Designing a Minibinder for an AprI/Inh Family Metalloprotease Inhibitor

This site mixes greasy side chains, exposed backbone and charges of both signs. A binder must cover the first while finding partners for any polar groups it buries. The target is an AprI/Inh family metalloprotease inhibitor from Roseibium album.

Target sequence: MERGIPGEWNLKATDSVLSCRVKVSGKKQDREGRATGFGCIGLDNFLMVERWKREKGRVEFFRFADDRPVARVYRVSRDEFQGELLPSGREIVLKVAIRTR

Starting binder: QDVAKKTKDGLTYNMNELKDLFERMKSMESEIKRFFKKHGVIFDEKKLTLTFPKSEIKGKSETEFDNKLEIILKKVFRKFLKRQ

Folding the sequences together gives this model.
Amino acid sequence: MERGIPGEWNLKATDSVLSCRVKVSGKKQDREGRATGFGCIGLDNFLMVERWKREKGRVEFFRFADDRPVARVYRVSRDEFQGELLPSGREIVLKVAIRTR
Amino acid sequence: QDVAKKTKDGLTYNMNELKDLFERMKSMESEIKRFFKKHGVIFDEKKLTLTFPKSEIKGKSETEFDNKLEIILKKVFRKFLKRQ
């Protein structure tokens, strides 16, 4: 069973060392909810991320008070999505965050 | 590519990627400028930049200010973007 989108993820820009932590809120079966970024300055409009929506394998992220997505990603494996920041088109990868104890 | 630039005035962030949000709040520009100043940040509305003055950045890492600015920006947008 594939991993739902809620959880903690690392979003990385493939053209640089820039990355941030993204907390996606909700339950496994949810199709939308809140998202929060930490350390996302420098990742274009994703800095202001506040919401997410899922449509099958496509996940979009949104700023508050704006219906235009700031990122769009597609699942490529259980623990990974790939896509782009919007509108710039900068390539990104969203990988599940590995918790350390 | 650089998020912030050190200048003679301090540590400056260019906000052009968020220009559309600042334009939506243009009618409250004076209140926004005062809000930023309260948090130790100088807003230059013509250049669309945010600057931490030298006195605020002395002896601290730039990563600390990335985090501070992220928080301040979210507060500003939540407070002043009142659209449904």

All structures and outcomes here are computed, not measured, and real binding may differ. Each mutant is compared with the baseline, the best design so far. Residues belong to the binder unless marked as the target's.

1. Q: In helix 1, D20 pairs with target R63 and R68, L21 rests against target R63, and R24 pairs with target D66. What does D20->N + L21->V + R24->L do?

A: Predicted affinity falls sharply, and the binder cannot be placed reliably. Losing both charged anchors is a likely cause.

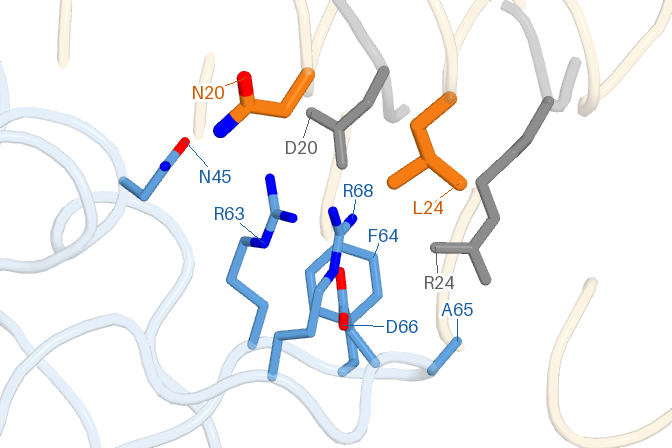
D20->N and R24->L near target R63, D66 and R68, overlaid on the earlier pose, with old side chains gray, new ones orange and target residues blue. The close-ups each come from a single predicted structure, whose polar contacts are dashed; the text counts only contacts that most of the models share.

2. Q: In helix 3, N67 has no stable contact, E70 hydrogen-bonds to the backbone of target G39 and C40, and K74 to that of target G37. How does N67->L + E70->M + K74->Q fare?

A: The predicted effect is negative, and the pose becomes uncertain. Methionine cannot replace glutamate's hydrogen bonds, which may contribute.

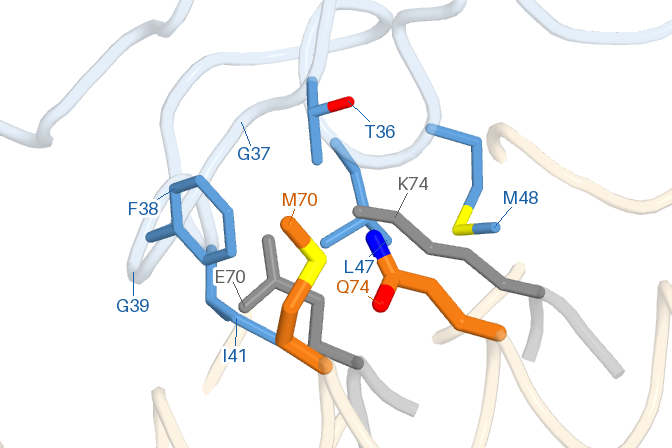
E70->M and K74->Q near target G37, G39, L47 and M48.

3. Q: Loop residue E17 lies near target D44, S61 has no regular partner, and D66 in helix 3 touches target I41. What follows from E17->G + S61->T + D66->N?

A: The modelled interface improves, making this the baseline. G17 and N66 only graze the target, while L18 gains target D44 and L73 gains target I41 and L47. Relief of repulsion between acids is a plausible reason.

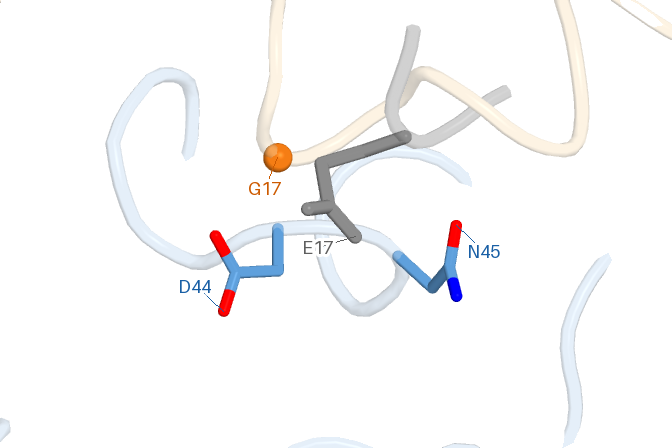
E17->G beside target D44 and N45.

4. Q: Loop residue V3 touches target L18, D20 now pairs only with target R63, and K75 has no lasting contact. What about V3->P + D20->E + K75->E?

A: Predicted affinity rises, and all three changes are kept. P3 touches target L18 and I41, and E20 pairs with both target R63 and R68, probably through its longer reach.

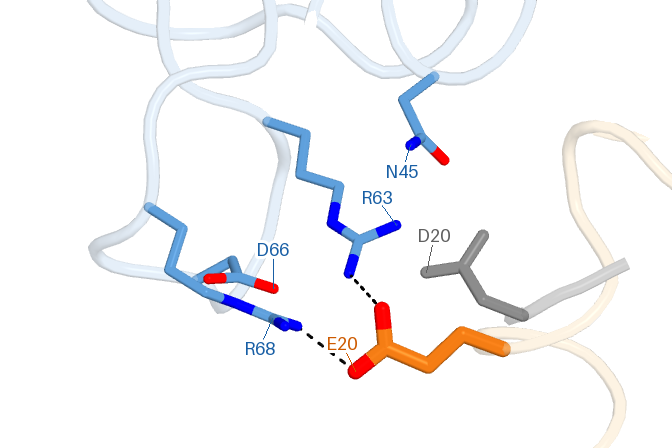
D20->E among target R63, D66 and R68.

5. Q: In helix 3, N66 now lies against target I41, and F77 against target M48. What does N66->V + F77->R do?

A: It is predicted to be very harmful, leaving no dependable pose. Arginine probably suits the greasy patch poorly, and valine is unfavorable in helices.

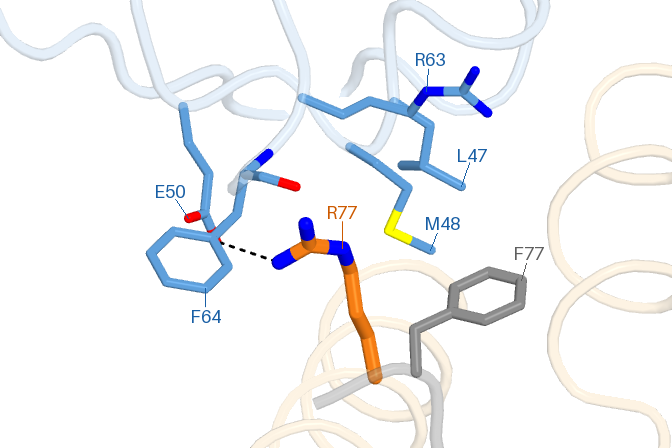
F77->R near target L47, M48 and F64.

6. Q: P3 touches target L18 and I41, G17 brushes target D44 and N45, and T61 has no steady partner. How does P3->V + G17->E + T61->S compare?

A: The modelled interface deteriorates. V3 keeps proline's contacts and adds target G42, but E17 presses against target D44, so repulsion is a reasonable suspect.

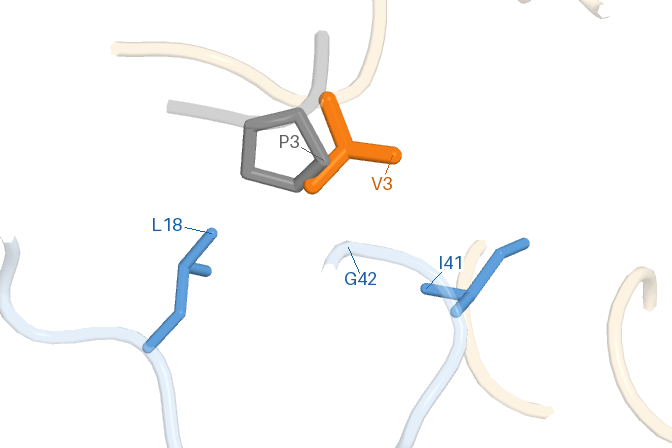
P3->V near target L18, I41 and G42.

7. Q: The backbone of Q1 hydrogen-bonds to target S16. In helix 3, L73 meets target I41 and L47, and K82 meets target F64. What comes of Q1->M + L73->A + K82->S?

A: Predicted affinity drops steeply, and no trustworthy pose emerges. Alanine may leave a hollow in the hydrophobic contact, although the other changes could share the blame.

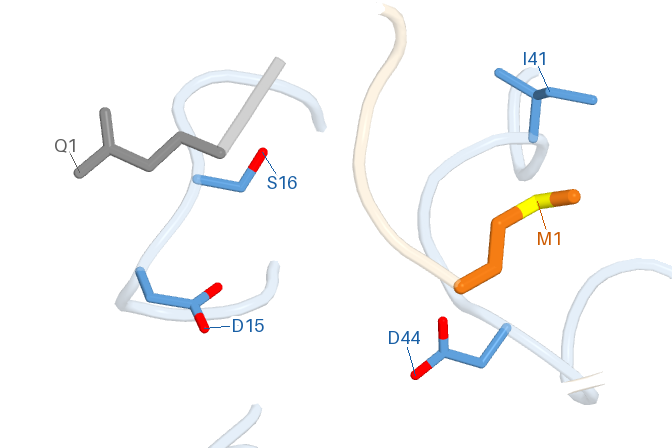
Q1->M near target D15 and S16, overlaid on the earlier pose.

8. Q: P3 touches target L18 and I41, and L69 in helix 3 also touches target I41. What is the effect of P3->V + L69->Y?

A: The predicted effect is negative. Both positions keep their partners, so the contacts offer no explanation. P3->V also appears in mutant 6, hinting that proline's rigidity helps.

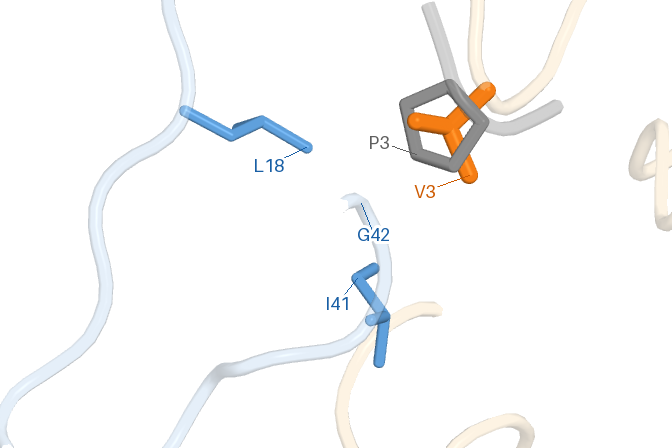
P3->V beside target L18 and I41.

9. Q: L21 in helix 1 rests against target R63, while loop residue K26 has no stable contact. What does L21->P + K26->E do?

A: The pair is predicted to be helpful and joins the baseline. P21 meets target M48, and F77 spreads onto target L47 and F64, though K74 loses target M48. Proline is often tolerated near a helix's start and may let the hydrophobic surfaces fit closer.

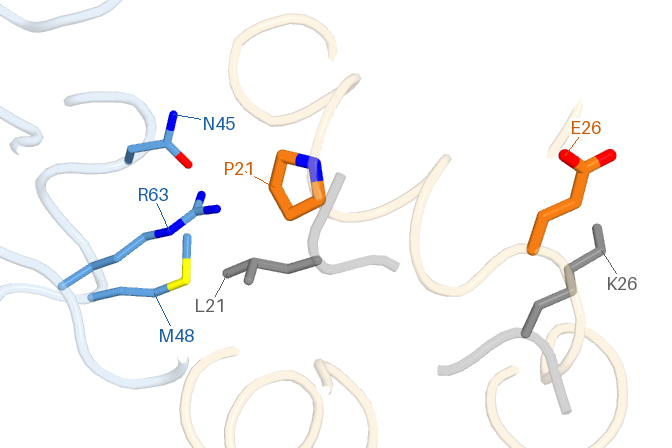
L21->P and K26->E, with target N45, M48 and R63.

10. Q: G17 skims target D44 and N45, E20 pairs with target R63 and R68, and R83 in helix 3 grazes target A65 and D66. How does G17->E + E20->D + R83->K fare?

A: Predicted affinity falls greatly, and the binder's placement is uncertain. Restoring an acid near target D44 while shortening the one that reaches the arginines probably costs twice.

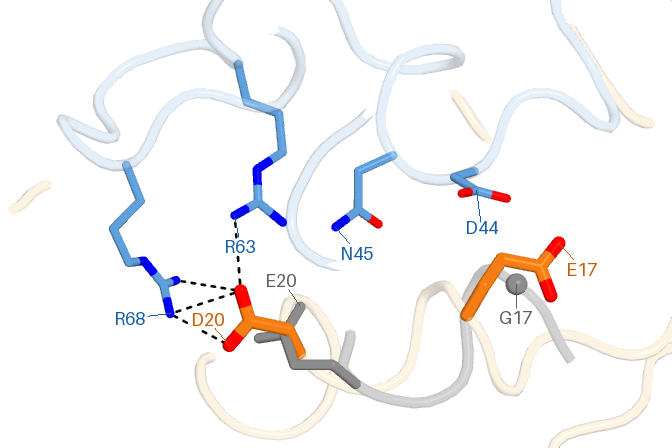
E20->D and G17->E near target D44, N45, R63 and R68.

11. Q: In helix 3, N67 brushes target F38 and R78 lies against target F64. What follows from N67->V + R78->L?

A: The modelled interface deteriorates. L78 still touches target F64, but V67 has no steady partner and L81 loses target A65. The helix may sit less well.

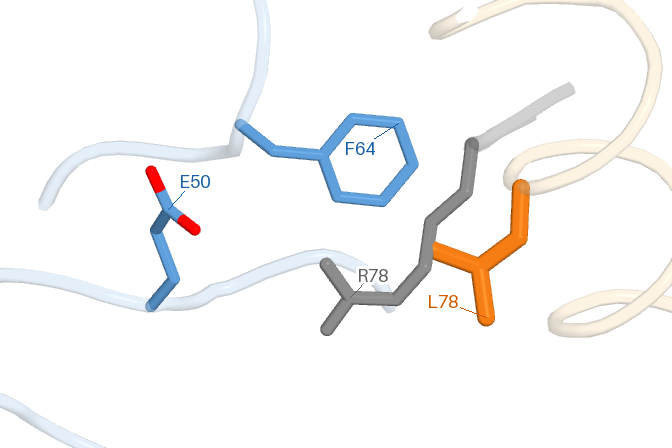
R78->L near target E50 and F64.

12. Q: P21 touches target M48, and R24 pairs with target D66 while lying near target R63 and R68. What about P21->E + R24->Q?

A: The predicted effect is strongly negative. E21 bonds to target N45 and R63, and Q24 to target R63 and R68. However, position 24 loses its salt bridge, E20 loses target R63, and F77 loses target L47 and F64. The new polar bonds apparently cannot repay those losses.

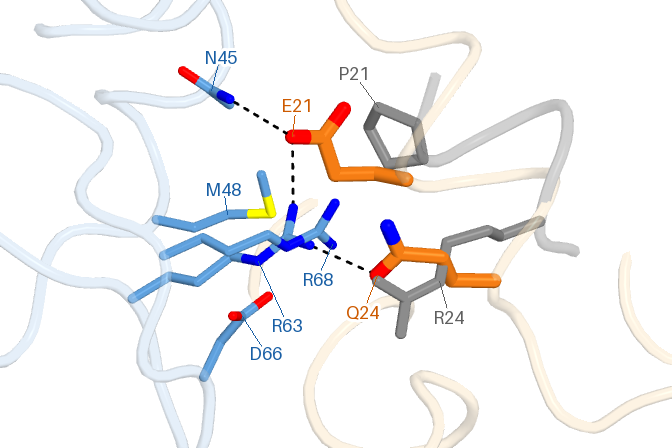
P21->E and R24->Q among target N45, M48, R63, D66 and R68.

13. Q: Q1 now grazes target V17 and L18, and E62 in helix 3 has no regular partner. What does Q1->K + E62->I do?

A: Predicted affinity rises, and the baseline takes both changes. K1 only brushes target S16 and V17, and I62 makes no lasting contact, so the contacts leave the gain unexplained.

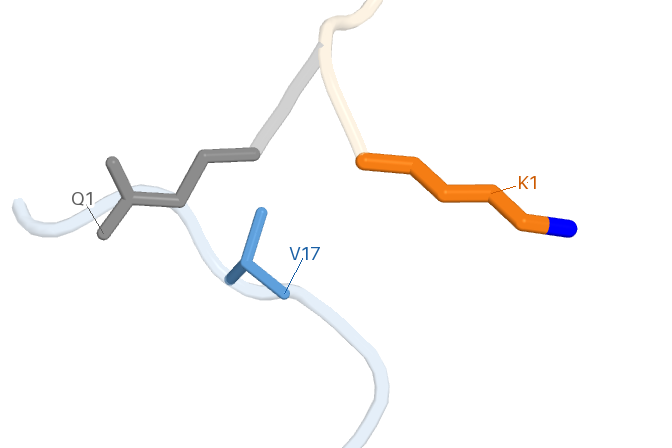
Q1->K beside target V17, with the old binder overlaid on the new pose.

14. Q: K1 brushes target S16 and V17, strand residue Y13 touches target I41, and loop residue L18 meets target D44 and N45. How does K1->G + Y13->R + L18->M compare?

A: The modelled interface deteriorates badly. The binder shifts, with R13 still on target I41 and M18 reaching target I41, G42, D44 and L47. E20 loses both salt bridges, which probably outweighs the added packing.

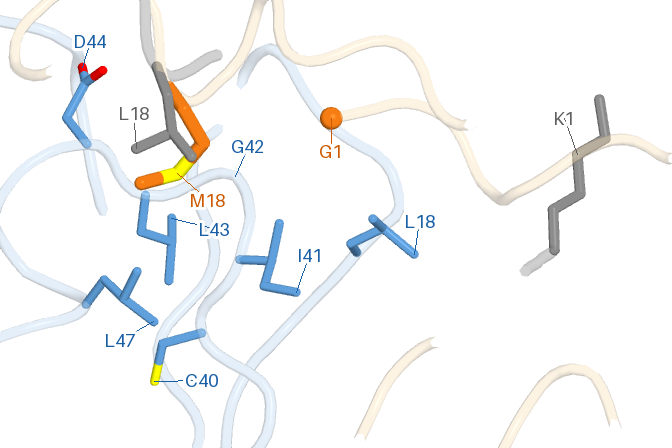
L18->M and K1->G near target L18, I41, D44 and L47, with the old binder overlaid on the new pose.

15. Q: In helix 3, T63 has no stable contact and N66 lies against target I41. What comes of T63->E + N66->T?

A: Predicted affinity falls sharply. E63 finds no partner, and T66 scarcely reaches target I41. Like valine in mutant 5, threonine branches next to the backbone and may strain the helix.

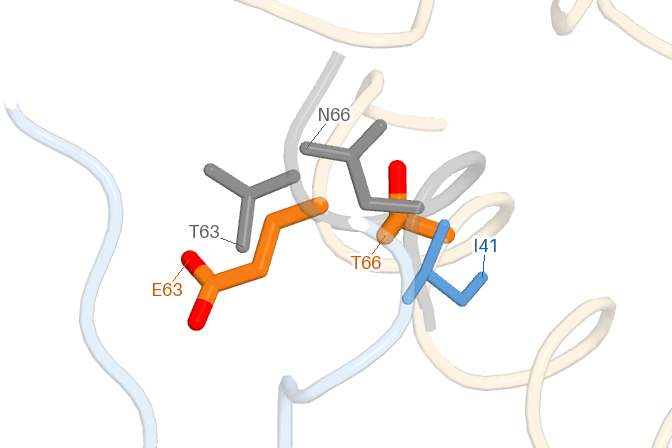
N66->T and T63->E, with target I41.

16. Q: N66 touches target I41, while S30 in helix 2 and R83 now lack steady partners. What is the effect of S30->P + N66->T + R83->K?

A: It is predicted to be very harmful. T66 again makes only faint contact, R24 loses target D66, and L81 loses target A65. The recurrence casts suspicion on threonine, though proline could also disturb helix 2.

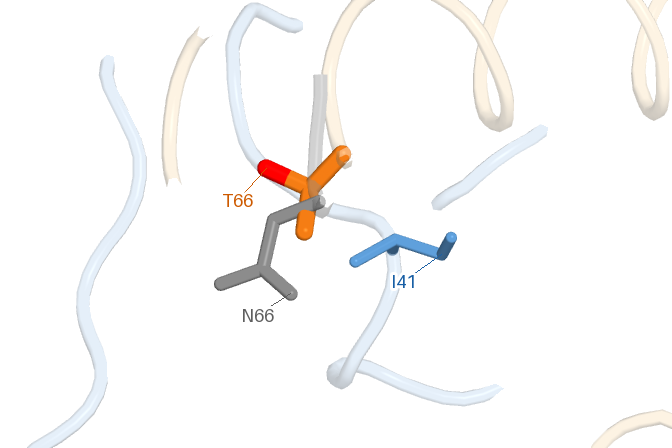
N66->T beside target I41.

17. Q: Neither R34 in helix 2 nor R83 in helix 3 holds a lasting target contact. What does R34->K + R83->K do?

A: Predicted affinity is essentially unchanged, and the baseline stays. Both lysines keep the charge and remain without steady partners. This suggests that R83->K is not the main trouble in mutants 10 and 16.

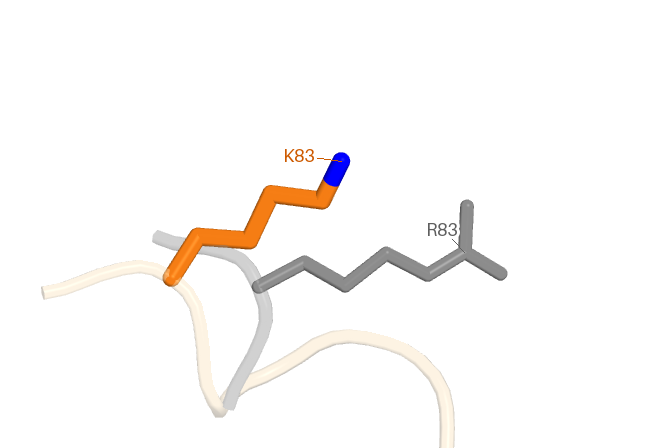
R83->K, with no target residue close enough to draw.

The best design is mutant 13, which carries the changes from mutants 3, 4 and 9. Its predicted affinity is far above the starting binder's, and its interface is modelled with confidence.

Final binder: KDPAKKTKDGLTYNMNGLKEPFERMESMESEIKRFFKKHGVIFDEKKLTLTFPKSEIKGKTITEFNNKLEIILKEVFRKFLKRQ

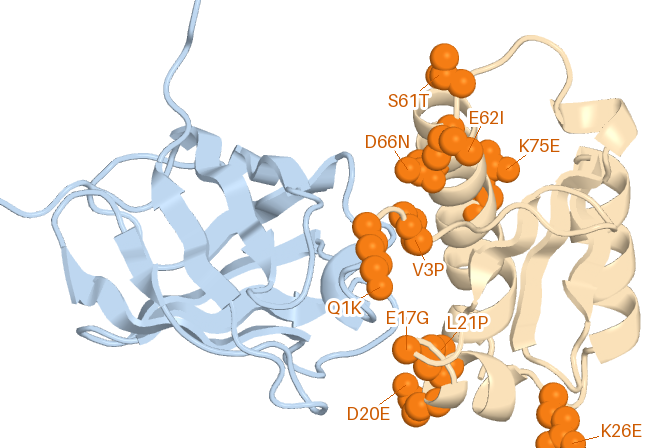
The final complex, with the target pale blue, the binder pale orange and side chains that differ from the start as orange spheres.

What does this target want? Since the changes come in groups, single-position preferences are inferences. The predictions favor hydrophobic cover, with Y13 and L69 on target I41, L73 and F77 on target L47, P21 and F77 on target M48, and P3 on target L18. They also favor polar anchors: E70 and K74 for the exposed backbone of target G37, G39 and C40, a long acid at 20 for target R63 and R68, and arginine at 24 for target D66. Glycine suits 17, and asparagine suits 66.

The predictions argue against an acid beside target D44, valine or threonine at 66, a small side chain at 73, a charge at 77, and new contacts gained at the expense of these anchors.